# Nanobody variants against D,D-heptose 1,7-bisphosphate phosphatase

The target is D,D-heptose 1,7-bisphosphate phosphatase from Verrucomicrobiota.

Target sequence: MTKRAVFFDRDDTLIDNVPYLGDPEKVVLAEGARESLARLKAAGFLLFLVSNQSGVGRGWIRPDEVSAVNQAIVNRLGAPFFSKIYLSFAAPDDDPWGDRKPSPLLLWRASHEFGVALDRSFFVGDRIADVLCGRNAGCRTILLAAKEPKKEALRARRWAQSLADHIAPSLRAATDWILERVNRA

Starting nanobody, numbered sequentially along the chain: EVQLVESGGGLVQPGGSLRLSCAASGFSADNSYRIGWVRRAPGKGEELVAHLNPKTGDTSYADSVKGRFTISADISKNTAYLQMNSLRVEDTAVYYCARANKYDYGSGSYTAYWGQGTLVTVSS

Co-folded model of the target and the binder:
Amino acid sequence: MTKRAVFFDRDDTLIDNVPYLGDPEKVVLAEGARESLARLKAAGFLLFLVSNQSGVGRGWIRPDEVSAVNQAIVNRLGAPFFSKIYLSFAAPDDDPWGDRKPSPLLLWRASHEFGVALDRSFFVGDRIADVLCGRNAGCRTILLAAKEPKKEALRARRWAQSLADHIAPSLRAATDWILERVNRA
Amino acid sequence: EVQLVESGGGLVQPGGSLRLSCAASGFSADNSYRIGWVRRAPGKGEELVAHLNPKTGDTSYADSVKGRFTISADISKNTAYLQMNSLRVEDTAVYYCARANKYDYGSGSYTAYWGQGTLVTVSS
């Protein structure tokens, strides 16, 4: 397995968070998203979106609504950056052994389907589940700390900070850090 | 540091037995967690083989292994086990142990750690 990848969380990483987002008109790209993805693609990375979409498992949004939102993201990016979009529809209190982050299952699938070397790959996300998912799969991890978390999530944020390989204030900074590591590897 | 280390894999003939161990370090010595064994075979997807809630003693097994595999834990040693009897060629896989704490609705996440895996090869 020789290919490198960057795995991205969706909400509060590539787009602004809207709880249980089902309306494609509400998609707002994060600052620097298009630029960052373009730089990583040009450097030879495969790019993946990996998202927990529990609104489907709870029955609050439909799979086709999630697809429409994801298509809107692709359209606003203006180019086909992602090799694949991986989704978990599991409800938050479902069995932890399924495909919901922090389980590494979706990253294992990407490794199998695309020949990705996970130990040469990166996971970028804003939550403890993202950092743990990447760590569990053997990726390097970047915690995106572009926004302050809600008070109830402060403990989880501190934990994510202690586990991540890098903490970045923006997608641009995360991308800079990744590209620096390519030159050293 | 928090770590899970699997051991006990290897080459065994069909019909044989192996006992996998999963030693945990850097964890609290309580039983408010769940333990799972997941396997990955070449060219196949992944399968949850067995899981255990040490607090309640509840266990569950994949249909493919019922009656042949037994999951257990020794809380005092912070170690989990998978006893695998009557092994078949189809059991050939990398076996991962995982330990998950209670879901935290505030963070939207489980605290879940996975080991690096141990290879079990069942072959004549």
């Amino acid at each position: 397995m020789t290919k490198r990848a960057v795995f991205f969380d969706r909400d509060d990483t590539l787009i602004d968070n809207v709880p249980y987002l089902g309306d494609p008109e509400k998609v707002v790209l994060a600052e620097g998203a298009r630029e960052s993805l373009a730089r990583l693609k040009a450097a030879g990375f495969l790019l993946f979106l990996v998202s927990n979409q529990s609104g489907v498992g709870r029955g609050w949004i439909r799979p086709d609504e999630v697809s429409a939102v994801n298509q809107a993201i692709v359209n606003r990016l203006g180019a086909p950056f992602f090799s694949k979009i991986y989704l978990s529809f599991a409800a938050p209190d479902d069995d932890p052994w399924g495909d919901r982050k922090p389980s590494p299952l979706l990253l294992w699938r990407a490794s199998h389907e695309f020949g990705v070397a996970l130990d040469r790959s990166f996971f970028v996300g804003d939550r403890i589940a993202d950092v743990l998912c990447g760590r569990n799969a053997g990726c390097r991890t970047i915690l995106l700390a572009a926004k302050e978390p809600k008070k109830e999530a402060l403990r989880a944020r501190r934990w994510a900070q202690s586990l991540a390989d890098h903490i970045a204030p923006s997608l641009r900074a995360a991308t800079d850090w990744i590209l620096e590591r390519v030159n050293r590897a | 540091e928090v770590q899970l280390v699997e051991s006990g894999g290897g080459l065994v003939q069909p019909g044989g037995s192996l006992r996998l161990s999963c030693a945990a370090s850097g964890f609290s010595a309580d039983n408010s967690y769940r333990i799972g064994w997941v396997r990955r075979a070449p060219g196949k997807g992944e399968e949850l083989v067995a899981h255990l809630n040490p607090k309640t003693g509840d266990t569950s097994y994949a249909d493919s292994v019922k009656g042949r595999f037994t999951i257990s834990a020794d809380i005092s040693k912070n170690t989990a086990y998978l006893q695998m009897n009557s092994l078949r060629v189809e059991d050939t896989a990398v076996y991962y142990c995982a330990r998950a704490n209670k879901y935290d609705y505030g963070s939207g996440s489980y605290t879940a750690y996975w080991g690096q895996g141990t290879l079990v090869t069942v072959s004549s």

Every structure and effect on binding here comes from computation rather than experiment.

## 1. R34G

R34G sharply weakens predicted affinity for the target. The binder's Arg34, in CDR1, rests against target Trp97, whereas the glycine variant cannot be placed reliably on the target. Losing the side chain probably uncovers the indole ring and may also loosen the loop.

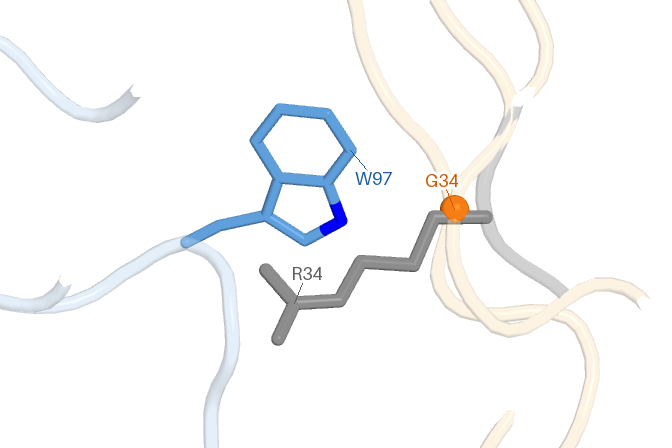
R34G near target Trp97, with the old binder overlaid on the new pose; the old side chain is gray, the new one orange and target residues blue. Each close-up shows one of several predicted models, with close polar atoms joined by dashes; the text goes by what most predictions agree on, which may be fewer bonds.

## 2. Y103F

With Y103F, the binder's modelled hold is far looser. Tyr103 in CDR3 lies against target Pro92, and with phenylalanine no dependable binding arrangement emerges. Only a hydroxyl is removed, and the contacts do not explain so large an effect.

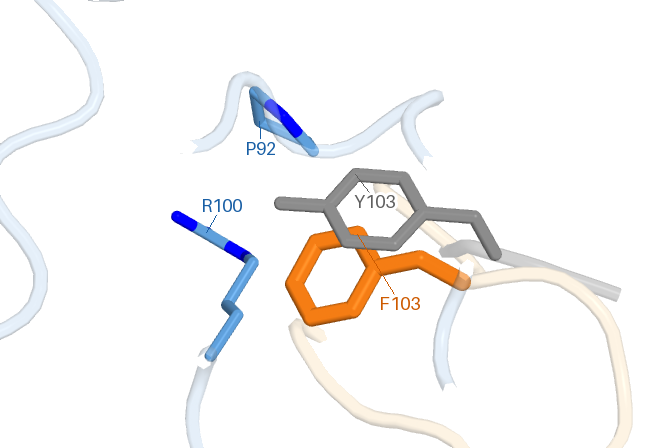
Y103F beside target Pro92 and Arg100.

## 3. T111L

T111L likely wins on binding against the starting sequence, and becomes the working design. Thr111 in CDR3 touches only target Trp159, while leucine also reaches Ile128 and Leu132. A longer, nonpolar side chain appears to suit this hydrophobic helical patch, even though binder Tyr103 loses contact with target Pro92.

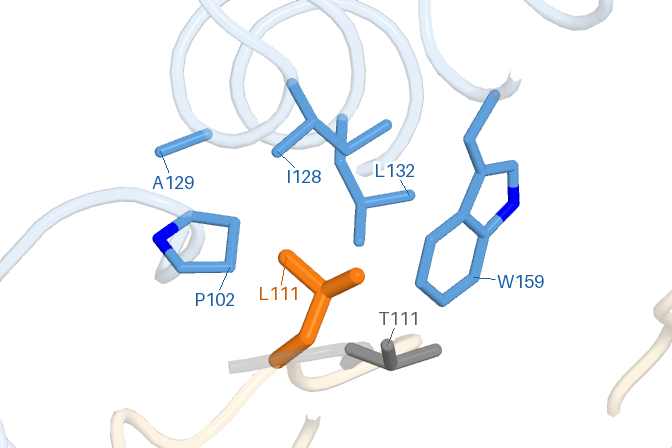
T111L among target Pro102, Ile128, Ala129, Leu132 and Trp159.

## 4. L111I

Variant L111I shows a computed loss in affinity, so Leu111 stays. Isoleucine keeps target Leu132 but gives up Ile128 and Trp159, suggesting that branching near the backbone fits this patch poorly. Binder Arg40 and Tyr113 also lose their respective hydrogen bonds to the target's Trp108 backbone and Trp159, and binder Trp114 leaves target Leu105.

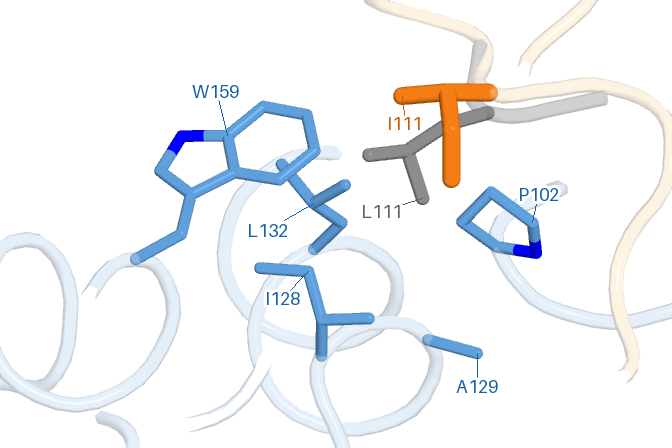
L111I among target Pro102, Ile128, Ala129, Leu132 and Trp159.

## 5. H51Y

In mutant H51Y, predicted binding is diminished. Both histidine and tyrosine at this CDR2 position meet target Trp97, so the contacts offer no clear cause. The larger ring may fit less comfortably, and His51 is retained.

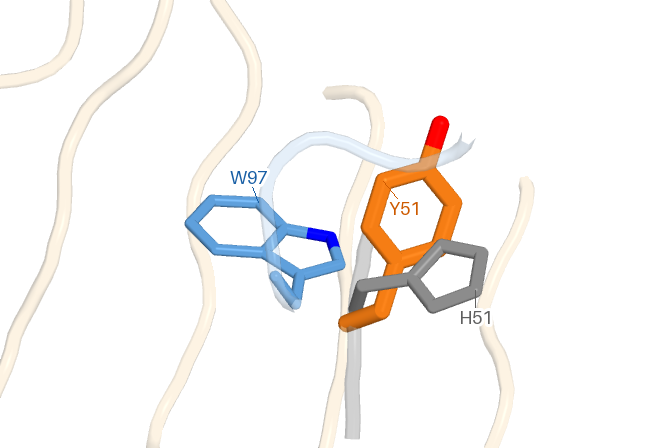
H51Y next to target Trp97.

## 6. S109L

S109L leaves predicted affinity about as it is and is not adopted. Ser109 in CDR3 only grazes target Pro92, while leucine settles against it. Binder Tyr103 gains contact with target Trp159, but binder Arg40 loses its hydrogen bond to the target's Trp108 backbone, so the changes may cancel.

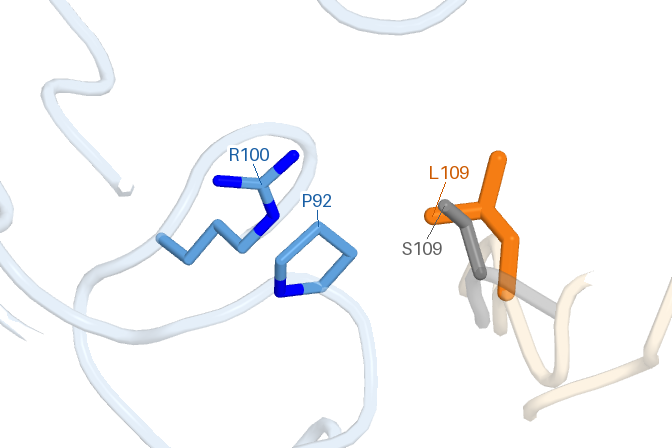
S109L with target Pro92 and Arg100.

## 7. S109Y

S109Y makes the modelled hold neither noticeably tighter nor looser, and Ser109 remains. Like leucine, tyrosine makes fuller contact with target Pro92. Binder Tyr103 also picks up target Trp159, and binder Leu111 reaches target Ala129, yet the added packing seems to bring little benefit.

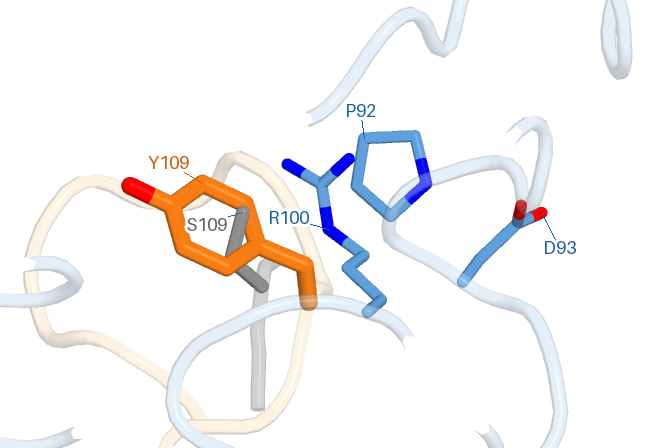
S109Y with target Pro92, Asp93 and Arg100.

## 8. R34Y

Against the working design, R34Y likely loses on binding. Tyrosine preserves the contact with target Trp97, and binder Tyr110 gains one with target Asp93, but the hydrogen bond from binder Arg40 to the target's Trp108 backbone disappears. Arginine's positive charge may suit this aspartate-rich target loop better than a neutral ring does.

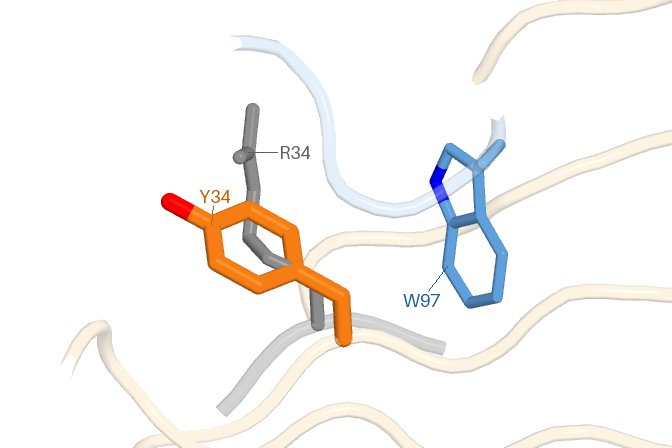
R34Y next to target Trp97.

## 9. Y110F

Variant Y110F gives essentially no change in computed affinity and is not carried forward. Either ring at this CDR3 position lies against target Pro96, which suggests that the hydroxyl contributes little in the working design.

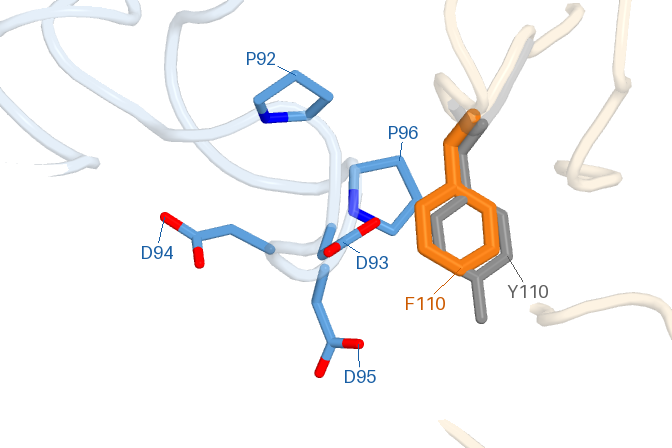
Y110F alongside target Pro92, Asp93, Asp94, Asp95 and Pro96.

## 10. P54I

With P54I, predicted binding is enhanced, and the mutation joins T111L in the working design. Neither proline nor isoleucine at this CDR2 position touches the target consistently, so direct contacts do not explain the gain. Removing proline's backbone constraint might let the loop settle differently.

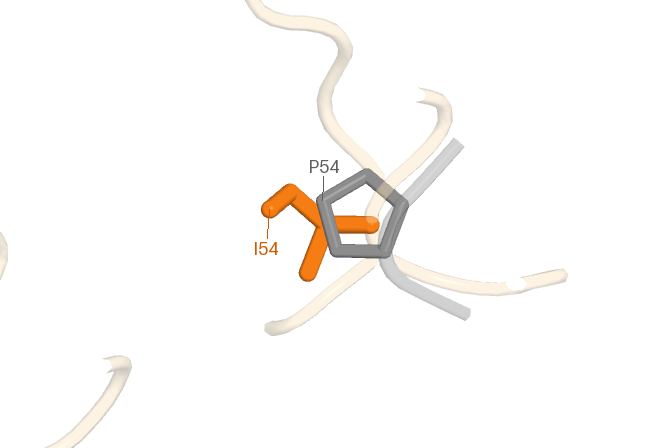
P54I, with no target residue near enough to be drawn.

## 11. Y103G

Y103G leaves expected affinity roughly unchanged, and Tyr103 is kept. In the working design, this tyrosine contacts target Ala156 and Trp159 and hydrogen-bonds to the Ala156 backbone. Glycine makes no lasting contact, and binder Leu111 also loses target Trp159.

Neighbouring residues may compensate: binder Lys102 forms a salt bridge with target Asp93, while binder Tyr105 and Ser109 meet target Trp159 and Pro92, respectively. Why glycine is tolerated here, when phenylalanine fares so badly in the starting design, remains unclear.

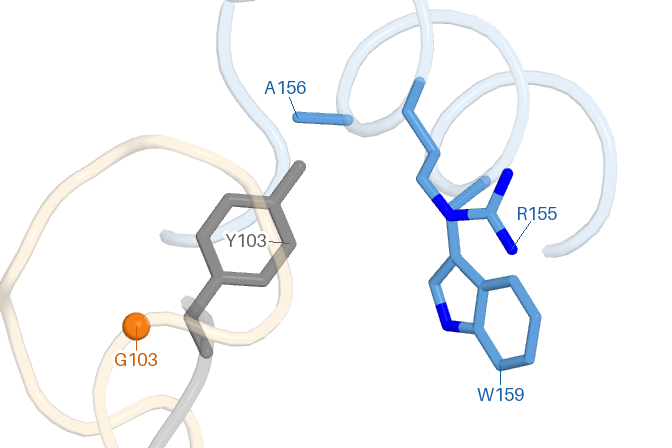
Y103G near target Arg155, Ala156 and Trp159.

## 12. R34D

R34D makes the modelled hold far looser. In the working design, Arg34 both covers target Trp97 and forms a salt bridge with target Asp95; with aspartate, no reliable complex is predicted. A short, negative side chain probably sacrifices the packing and repels the acidic loop.

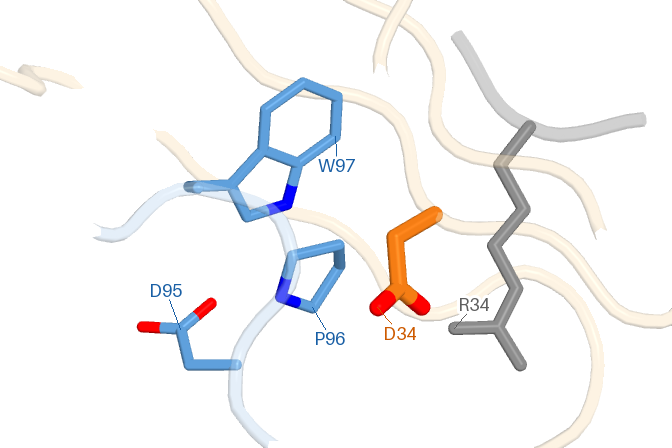
R34D beside target Asp95, Pro96 and Trp97.

## 13. Y113L

Y113L likely ties with the working design on binding and is set aside. Tyr113 in CDR3 sits against target Leu132, whereas leucine only brushes Leu132, Arg135 and Asn136. Close aromatic packing therefore seems dispensable at this position.

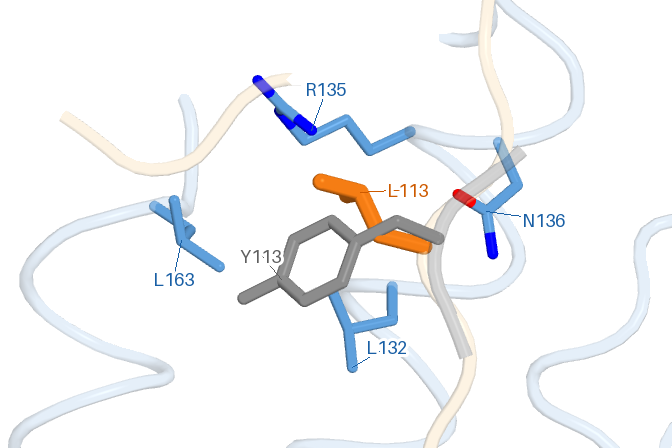
Y113L among target Leu132, Arg135, Asn136 and Leu163.

## 14. A100L

Variant A100L brings a loss in predicted affinity. Both residues at this CDR3 position touch target Pro96 and Trp97, but with leucine, binder Arg34 loses target Trp97 and binder Trp114 loses target Ser103. The extra bulk probably crowds a snug site, and Ala100 stays.

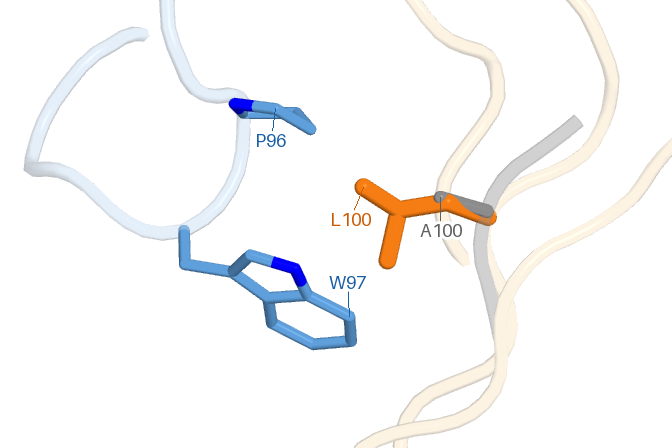
A100L against target Pro96 and Trp97.

## 15. S107D

In mutant S107D, computed binding is enhanced, and the working design takes on the mutation. Ser107 in CDR3 has no persistent target contact, while aspartate rests against target Pro92. Its charge might also complement nearby target arginines, although no salt bridge is seen.

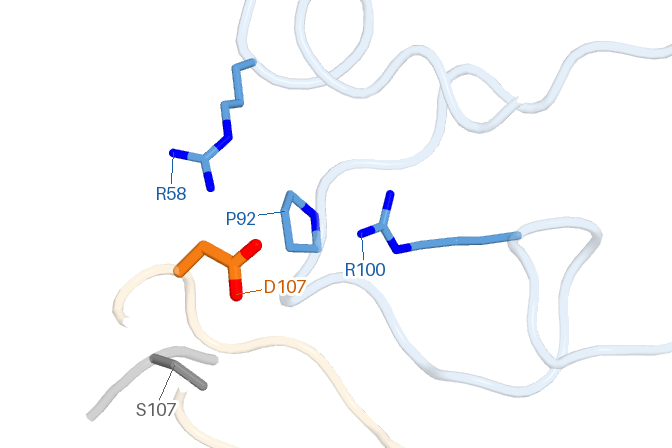
S107D near target Arg58, Pro92 and Arg100, with the old binder overlaid on the new pose.

## 16. H51L

H51L weakens predicted affinity, so His51 stays. Leucine still touches target Trp97, leaving the loss unexplained by contacts alone. Since tyrosine also falls short, histidine's compact, polar ring may be what suits this spot.

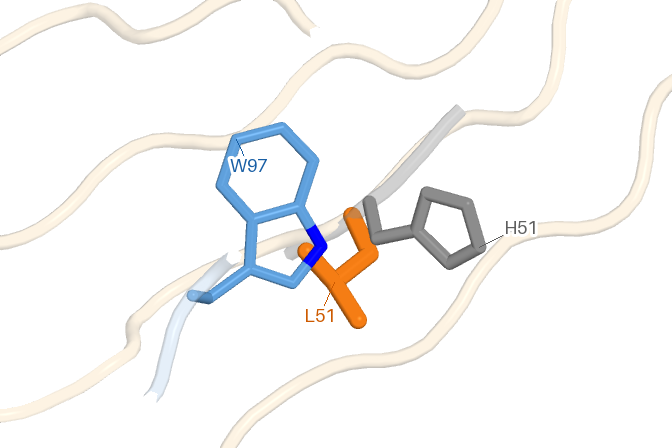
H51L next to target Trp97.

## The final design

The best design overall is T111L+P54I+S107D. It is predicted to bind far better than the start, and its interface is modelled with confidence.

Final sequence: EVQLVESGGGLVQPGGSLRLSCAASGFSADNSYRIGWVRRAPGKGEELVAHLNIKTGDTSYADSVKGRFTISADISKNTAYLQMNSLRVEDTAVYYCARANKYDYGDGSYLAYWGQGTLVTVSS

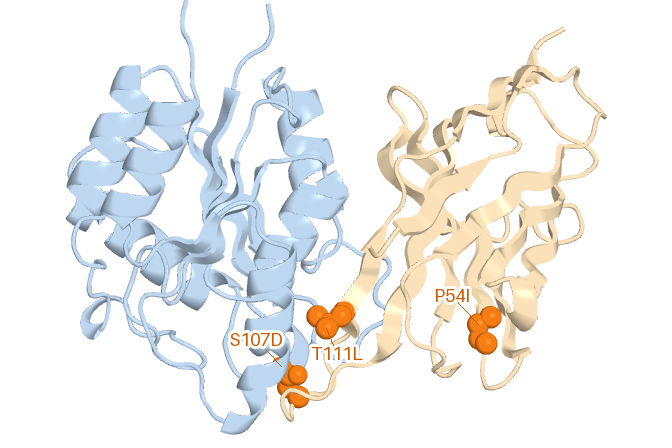
The whole final complex, with the target pale blue, the binder pale orange and side chains that differ from the start as orange spheres.

## What this target wants from a binder

The predictions favor a close fit around target Trp97: a long, positive arginine at binder position 34, histidine at 51 and a small alanine at 100. On the target's Ile128, Leu132 and Trp159 patch, they prefer leucine at binder position 111. They also favor aspartate at 107 and, perhaps indirectly, isoleucine at 54.

The modelled interface further relies on positions that no variant tests. Binder Arg40, Tyr96 and Trp114 gather around target Trp108, binder Glu46 pairs with target Arg109, and binder Ala112 and Trp114 make backbone hydrogen bonds to target Asn136.

In the binder, the predictions argue against glycine, aspartate or tyrosine at 34, tyrosine or leucine at 51, added bulk at 100 and beta-branched residues at 111. Phenylalanine at 103 is also disfavored, at least in the starting sequence. Positions 109, 110 and 113 tolerate the replacements tried, and extra contact alone does not guarantee a gain in predicted affinity.